Designing a minibinder for a DUF982 domain-containing protein

The target is a DUF982 domain-containing protein from Hyphomicrobiales.

Target sequence: MATKKFRAPVVVYIAGPKGFALIESLEQASDFLFDHWPGNDSLAWTDAMKRCADDDAVDDASAAFLAALKDAGIGYDRTVEIY

Starting binder sequence: SSLVEELRRNYDSLRRAGRNAFRYVESDRERREYFRGRDILLQLWDAAEAGDEEEAIRILRENDKGALLRMLRAGAEALRSPSAEEAIEAIRRQ

Structure prediction before any mutation:
Amino acid sequence: MATKKFRAPVVVYIAGPKGFALIESLEQASDFLFDHWPGNDSLAWTDAMKRCADDDAVDDASAAFLAALKDAGIGYDRTVEIY
Amino acid sequence: SSLVEELRRNYDSLRRAGRNAFRYVESDRERREYFRGRDILLQLWDAAEAGDEEEAIRILRENDKGALLRMLRAGAEALRSPSAEEAIEAIRRQ
Repeated sequence: MATKKFRAPVVVYIAGPKGFALIESLEQASDFLFDHWPGNDSLAWTDAMKRCADDDAVDDASAAFLAALKDAGIGYDRTVEIY
Repeated sequence: SSLVEELRRNYDSLRRAGRNAFRYVESDRERREYFRGRDILLQLWDAAEAGDEEEAIRILRENDKGALLRMLRAGAEALRSPSAEEAIEAIRRQ
């Protein structure tokens, strides 16, 4: 099954030498959610995990992903597509 | 091959199995078990990246290996991933 791409990639700010991760797809978002789970029972985070794993409509999954980041206090910026 | 070698060889397949397994988590009990398995897997990945075979084996001995295996098996079965199955077997044998 082809991995769906976000309409506008998300730059997520993380600790480490690079300082950020670029999230361009549902698969990358799902990987991020798995790797960076905040260790609590956040419903926003687990909802995002479900939506990204179920290959939902990309806009719904993207919105859930951003809500999870916001709920966890993780900084991010959306990129802008010129088209 | 060693546990570390199998974990390193199958990173992508194990990650996909872990992600896919969340599709089947319905209850709070299942969610807690899932995240126990996830935590063990991340510790194994850290040990594997360090090349620390003894630490990887210790992690499996001292944690809920059953939770990890159930998570990985659920995800790998749906993906029909032979490489994930090889790594799962290496974990089971420890």

All structures and binding effects described here are computed predictions, and nothing has been measured.

How does the binder variant F35Y+L42I compare with the starting design, the first reference?

Result: It ranks lower and is dropped. In the binder's second helix, F35 rests against target W37, T46 and M49, while L42 only grazes target F34 and D35. The variant has no reliable placement on the target. Tyrosine's hydroxyl may suit this largely nonpolar patch poorly, but neither mutation is tested alone.

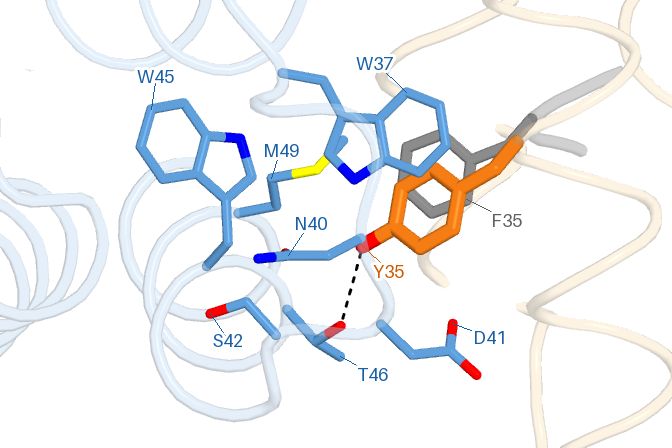
F35Y near target W37, T46 and M49, with the old side chain gray, the new one orange and target residues blue. The close-ups each come from a single predicted structure, whose polar contacts are dashed; the discussion ignores those that don't recur across predictions.

What does V25A+A50G+R80K do?

Result: It is expected to reduce affinity, so the reference stays. Of these binder residues, only V25, in a loop, has a steady contact, a backbone hydrogen bond to target K50. Alanine could make that bond too, and the variant's binding mode is uncertain, so the contacts leave the decline unexplained.

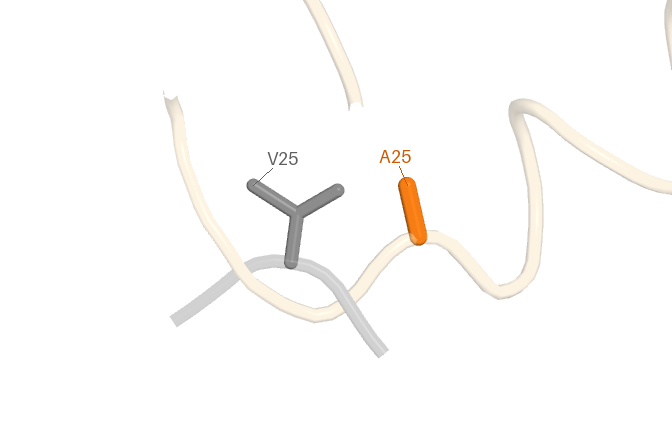
V25A, with no target residue near enough to show.

Where does R23Y+R38I rank?

Result: It ranks far lower and is discarded. Binder R23, in the first helix, forms a salt bridge with target D54 and hydrogen bonds with target K50 and A53. Binder R38, in the second, hydrogen-bonds to the backbone of target F34 and D35 and lies against target F34 and W37. No dependable complex emerges, plausibly because both positive charges disappear and isoleucine's side chain cannot donate hydrogen bonds.

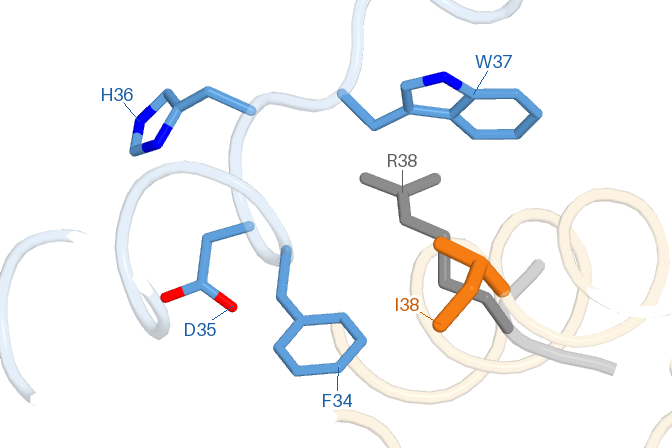
R38I beside target F34, D35, H36 and W37.

How does G18P+F35K+R38Y fare?

Result: A large reduction in affinity is predicted, and the reference stands. Binder G18 only brushes target F34, but proline could distort the first helix. Lysine puts a charge where binder F35 meets nonpolar side chains, and tyrosine is unlikely to reproduce the hydrogen bonds of binder R38. The variant cannot be placed reliably, and any of these mutations could be responsible.

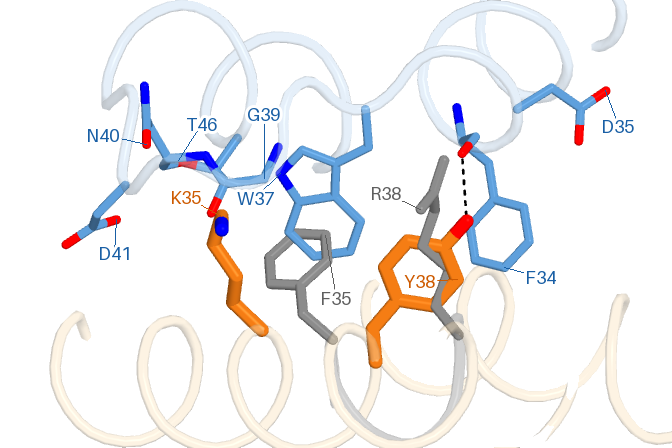
R38Y and F35K near target F34, D35, W37 and T46.

What follows from N20E+L42I+S81D?

Result: The variant ranks higher and becomes the reference. Binder positions 20 (first helix) and 81 (a loop) have no lasting target contact before or after, and I42 only skims target F34. Binder R15 gains packing against target F34, while binder Y34 loses it and binder R19 stops packing against target E27. These shifts offer no clear explanation, though L42I's presence here suggests that F35Y was the liability in the first variant.

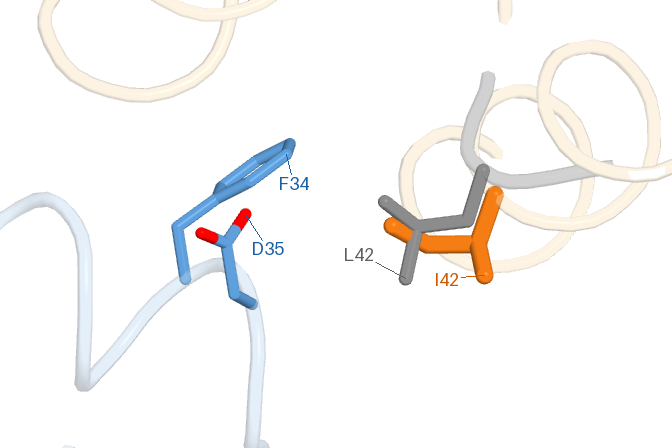
L42I beside target F34 and D35.

How does R19A+R23H+L41V compare with this reference?

Result: It ranks far lower and is set aside. In the first helix, binder R19 forms salt bridges with target E27 and D31, as binder R23 does with target D54. Binder L41, in the second, leans on target F34. The variant finds no convincing binding position, perhaps through lost charge pairing, valine's shorter reach, or both.

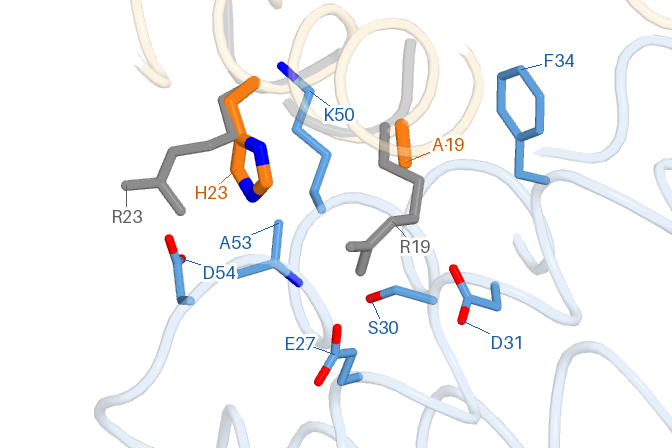
R19A and R23H overlaid on the earlier design's pose, near target E27, D31, A53 and D54.

What is the effect of R31A+M71A+A90V?

Result: Predicted affinity falls sharply, and the mutations are not kept. Binder R31, in the second helix, touches target T46, whereas binder M71 and A90, in the fourth and fifth, lack steady target contacts. With no trustworthy complex for the variant, either the loss of that contact or disturbed packing within the binder could be the cause.

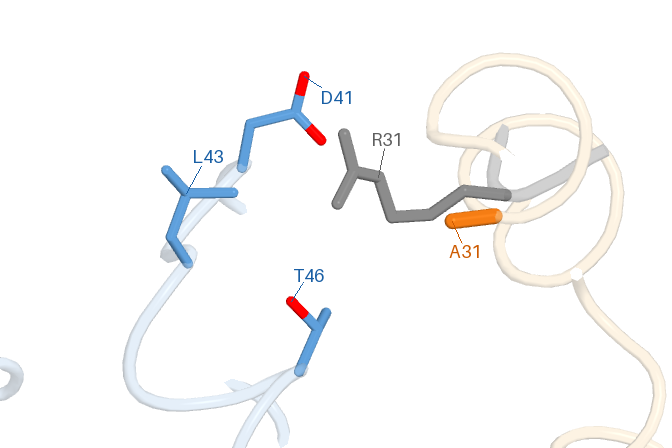
R31A overlaid on the earlier design's pose, near target D41, L43 and T46.

What does R15I do on its own?

Result: It is expected to reduce affinity greatly, so R15 stays. This first-helix arginine forms salt bridges with target D31 and D35 and lies against target F34. With isoleucine, the binder's placement becomes uncertain. A short nonpolar side chain cannot pair with those aspartates, which likely explains the drop.

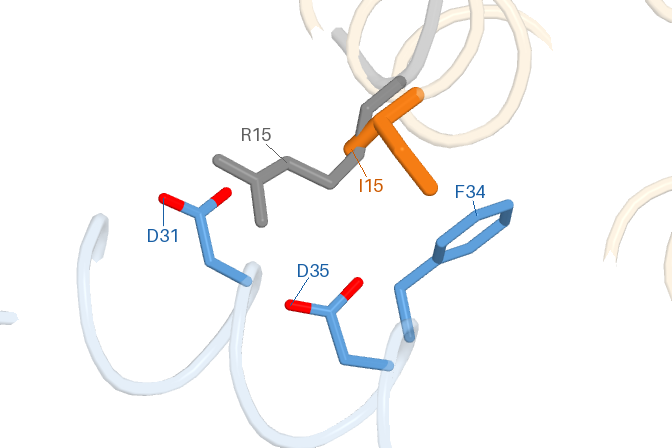
R15I near target D31, F34 and D35.

Where does F35L rank?

Result: It ranks about level with the reference, which is retained. Binder F35 reaches target W37, T46 and M49, while the smaller leucine reaches only W37. Binder F22 and Y34 also begin packing against target W37, which may compensate.

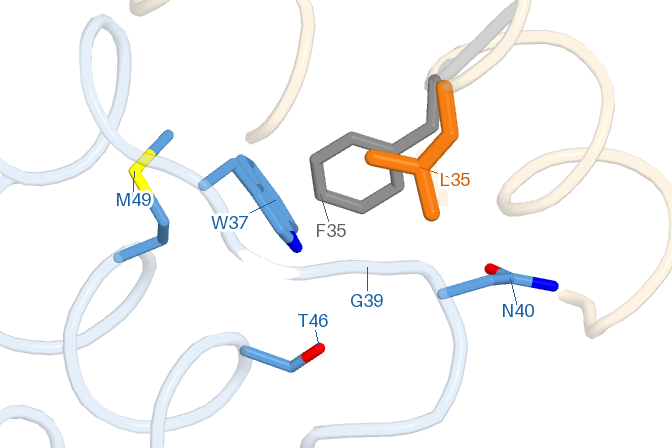
F35L near target W37, T46 and M49.

How does F22M fare?

Result: It is expected to enhance affinity and is carried forward. In the first helix, methionine sits against target T46, M49 and K50, just as phenylalanine does. Binder R19 gains a hydrogen bond to the backbone of target E27, and binder I42 settles against target F34. Meanwhile, binder R23 loses its hydrogen bond to target A53, and binder F35 its packing with target T46. The flexible methionine may let the helices seat more comfortably.

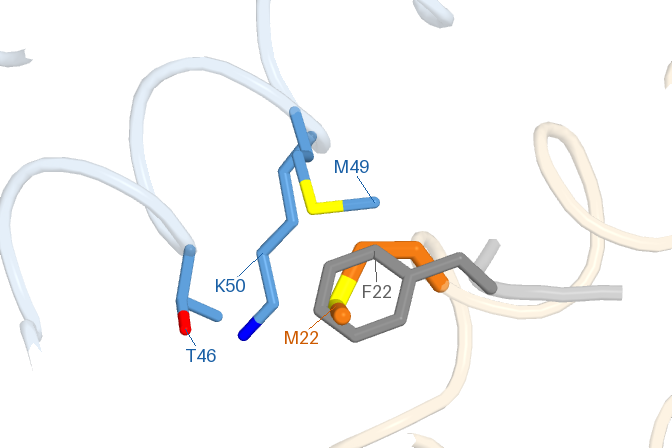
F22M beside target T46, M49 and K50.

What happens with S27D?

Result: The ranking is essentially unchanged, and serine stays. Neither side chain engages the target steadily from this binder loop, so the added charge probably has little influence there.

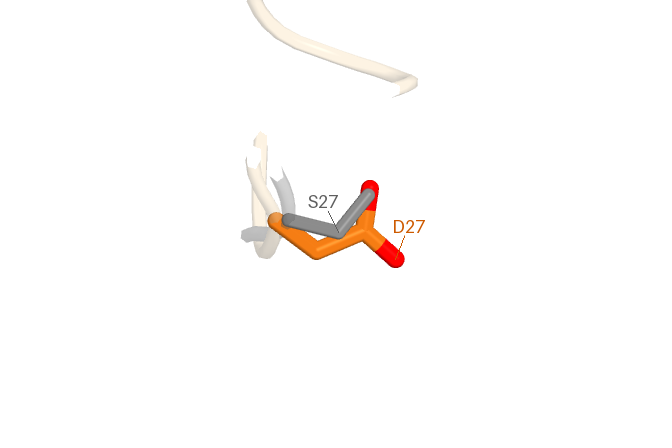
S27D, with no target residue near enough to show.

How does R15Q+R38L compare with the reference?

Result: It ranks far lower and is rejected. Binder Q15 still touches target F34 and hydrogen-bonds to target D35, but the salt bridges to target D31 and D35 are gone. Binder L38 keeps the packing against target F34 and W37 but loses the hydrogen bonds to the target backbone. Binder I42 also slips off target F34, while new contacts appear, including binder R31 against target L43. Packing apparently cannot replace the arginines' polar interactions, although each mutation's share is unknown.

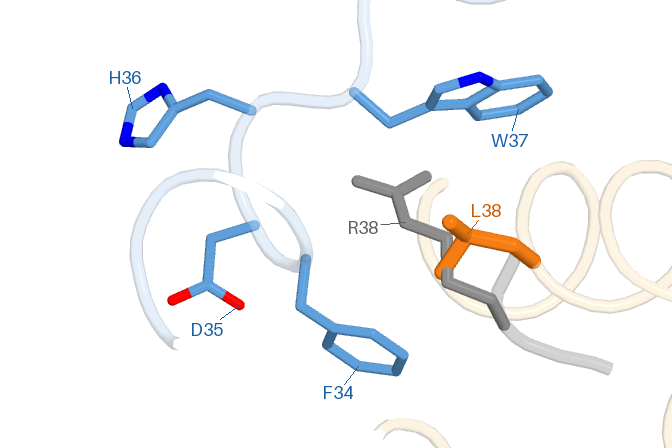
R38L beside target F34, D35, H36 and W37.

What is the effect of A74I?

Result: Predicted affinity stays about the same, and the mutation is not adopted. This position in the binder's fourth helix has no stable target contact with either residue, so the extra bulk seems to add nothing to the interface.

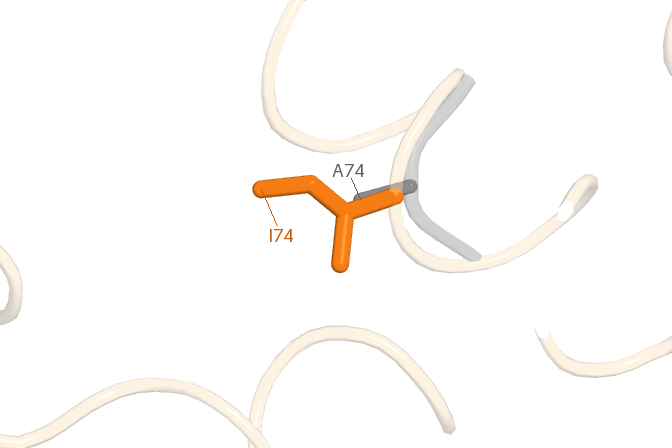
A74I, with no target residue within drawing distance.

Where does W45F+A50R rank?

Result: It ranks higher and becomes the reference. Binder W45 lies against target F34 in the starting design, but by now neither of these second-helix positions has a steady contact, with or without the mutations. Binder R15 loses its packing against target F34, and binder R19 its hydrogen bond to the backbone of target E27. The contacts do not explain the gain, and neither mutation can be credited alone.

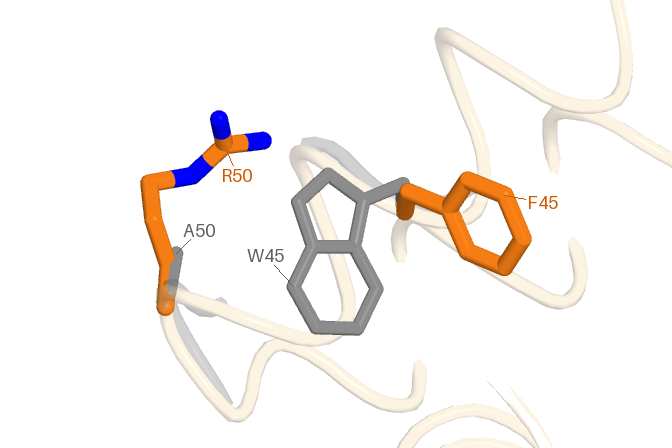
W45F and A50R, with no target residue near enough to show.

What does E26K+E77R do?

Result: It makes no appreciable difference to the ranking, so the reference holds. Binder positions 26, in a loop, and 77, in the fourth helix, lack persistent target contacts with either charge, which may be why the reversals are tolerated.

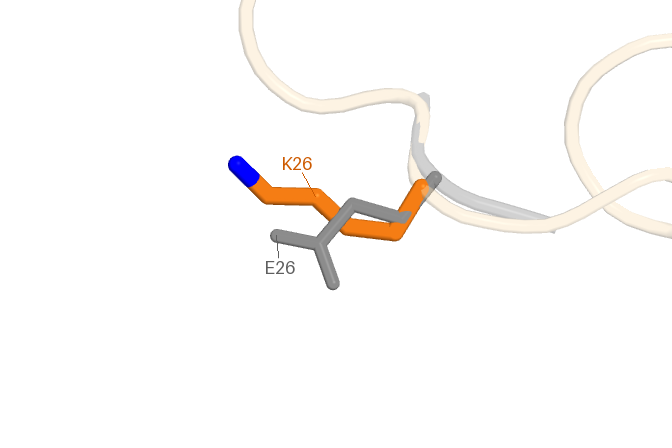
E26K, with no target residue within drawing distance.

How does Y34I+D39E+L41F fare?

Result: It is expected to reduce affinity substantially and is dropped. Along the binder's second helix, Y34 meets target M49, D39 grazes target W37, and L41 rests on target F34. The variant has no well-defined binding mode. Isoleucine may leave a gap or phenylalanine may crowd the interface, but the effects cannot be separated.

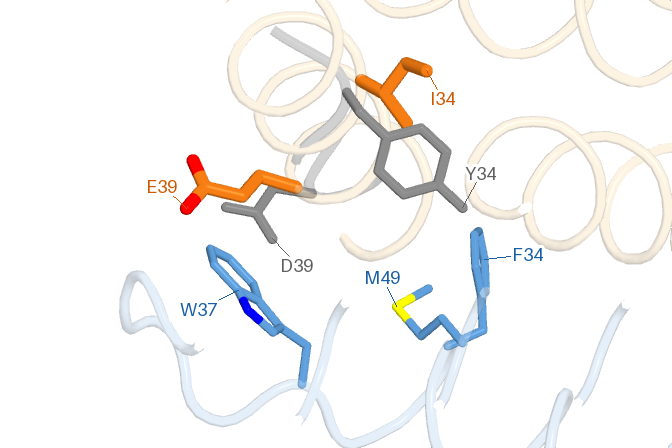
D39E and Y34I overlaid on the earlier design's pose, near target F34, W37 and M49.

The best design overall carries N20E+F22M+L42I+W45F+A50R+S81D. It ranks far higher than the start, and its interface is predicted with confidence.

Final binder sequence: SSLVEELRRNYDSLRRAGREAMRYVESDRERREYFRGRDILIQLFDAAERGDEEEAIRILRENDKGALLRMLRAGAEALRDPSAEEAIEAIRRQ

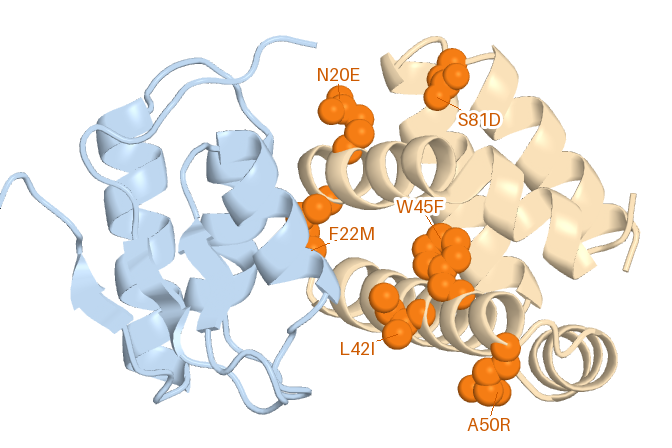
The final complex, with the target pale blue, the binder pale orange and side chains that differ from the start as orange spheres.

The predictions favor a binder that uses its first two helices to pair with the target's acidic residues and cover the neighboring nonpolar surface. Arginine has the clearest support at binder position 15, facing target D31 and D35. Evidence for the other interface arginines comes from combined mutations. In the final model, binder R19 pairs with target E27 and D31, R31 pairs with target D41, R23 rests on target A53, and R38 hydrogen-bonds to the target backbone at F34 and D35.

For packing, the models prefer methionine to phenylalanine at binder position 22, against target T46, M49 and K50, and accept phenylalanine or leucine at binder position 35, against target W37. Binder Y34 covers target M49, binder L41 and I42 cover target F34, and binder V25 adds a backbone hydrogen bond to target K50. The predictions argue against replacing the interface arginines with uncharged residues and, more tentatively, against polar groups at binder position 35 or reshaping binder positions 34, 39 and 41 together.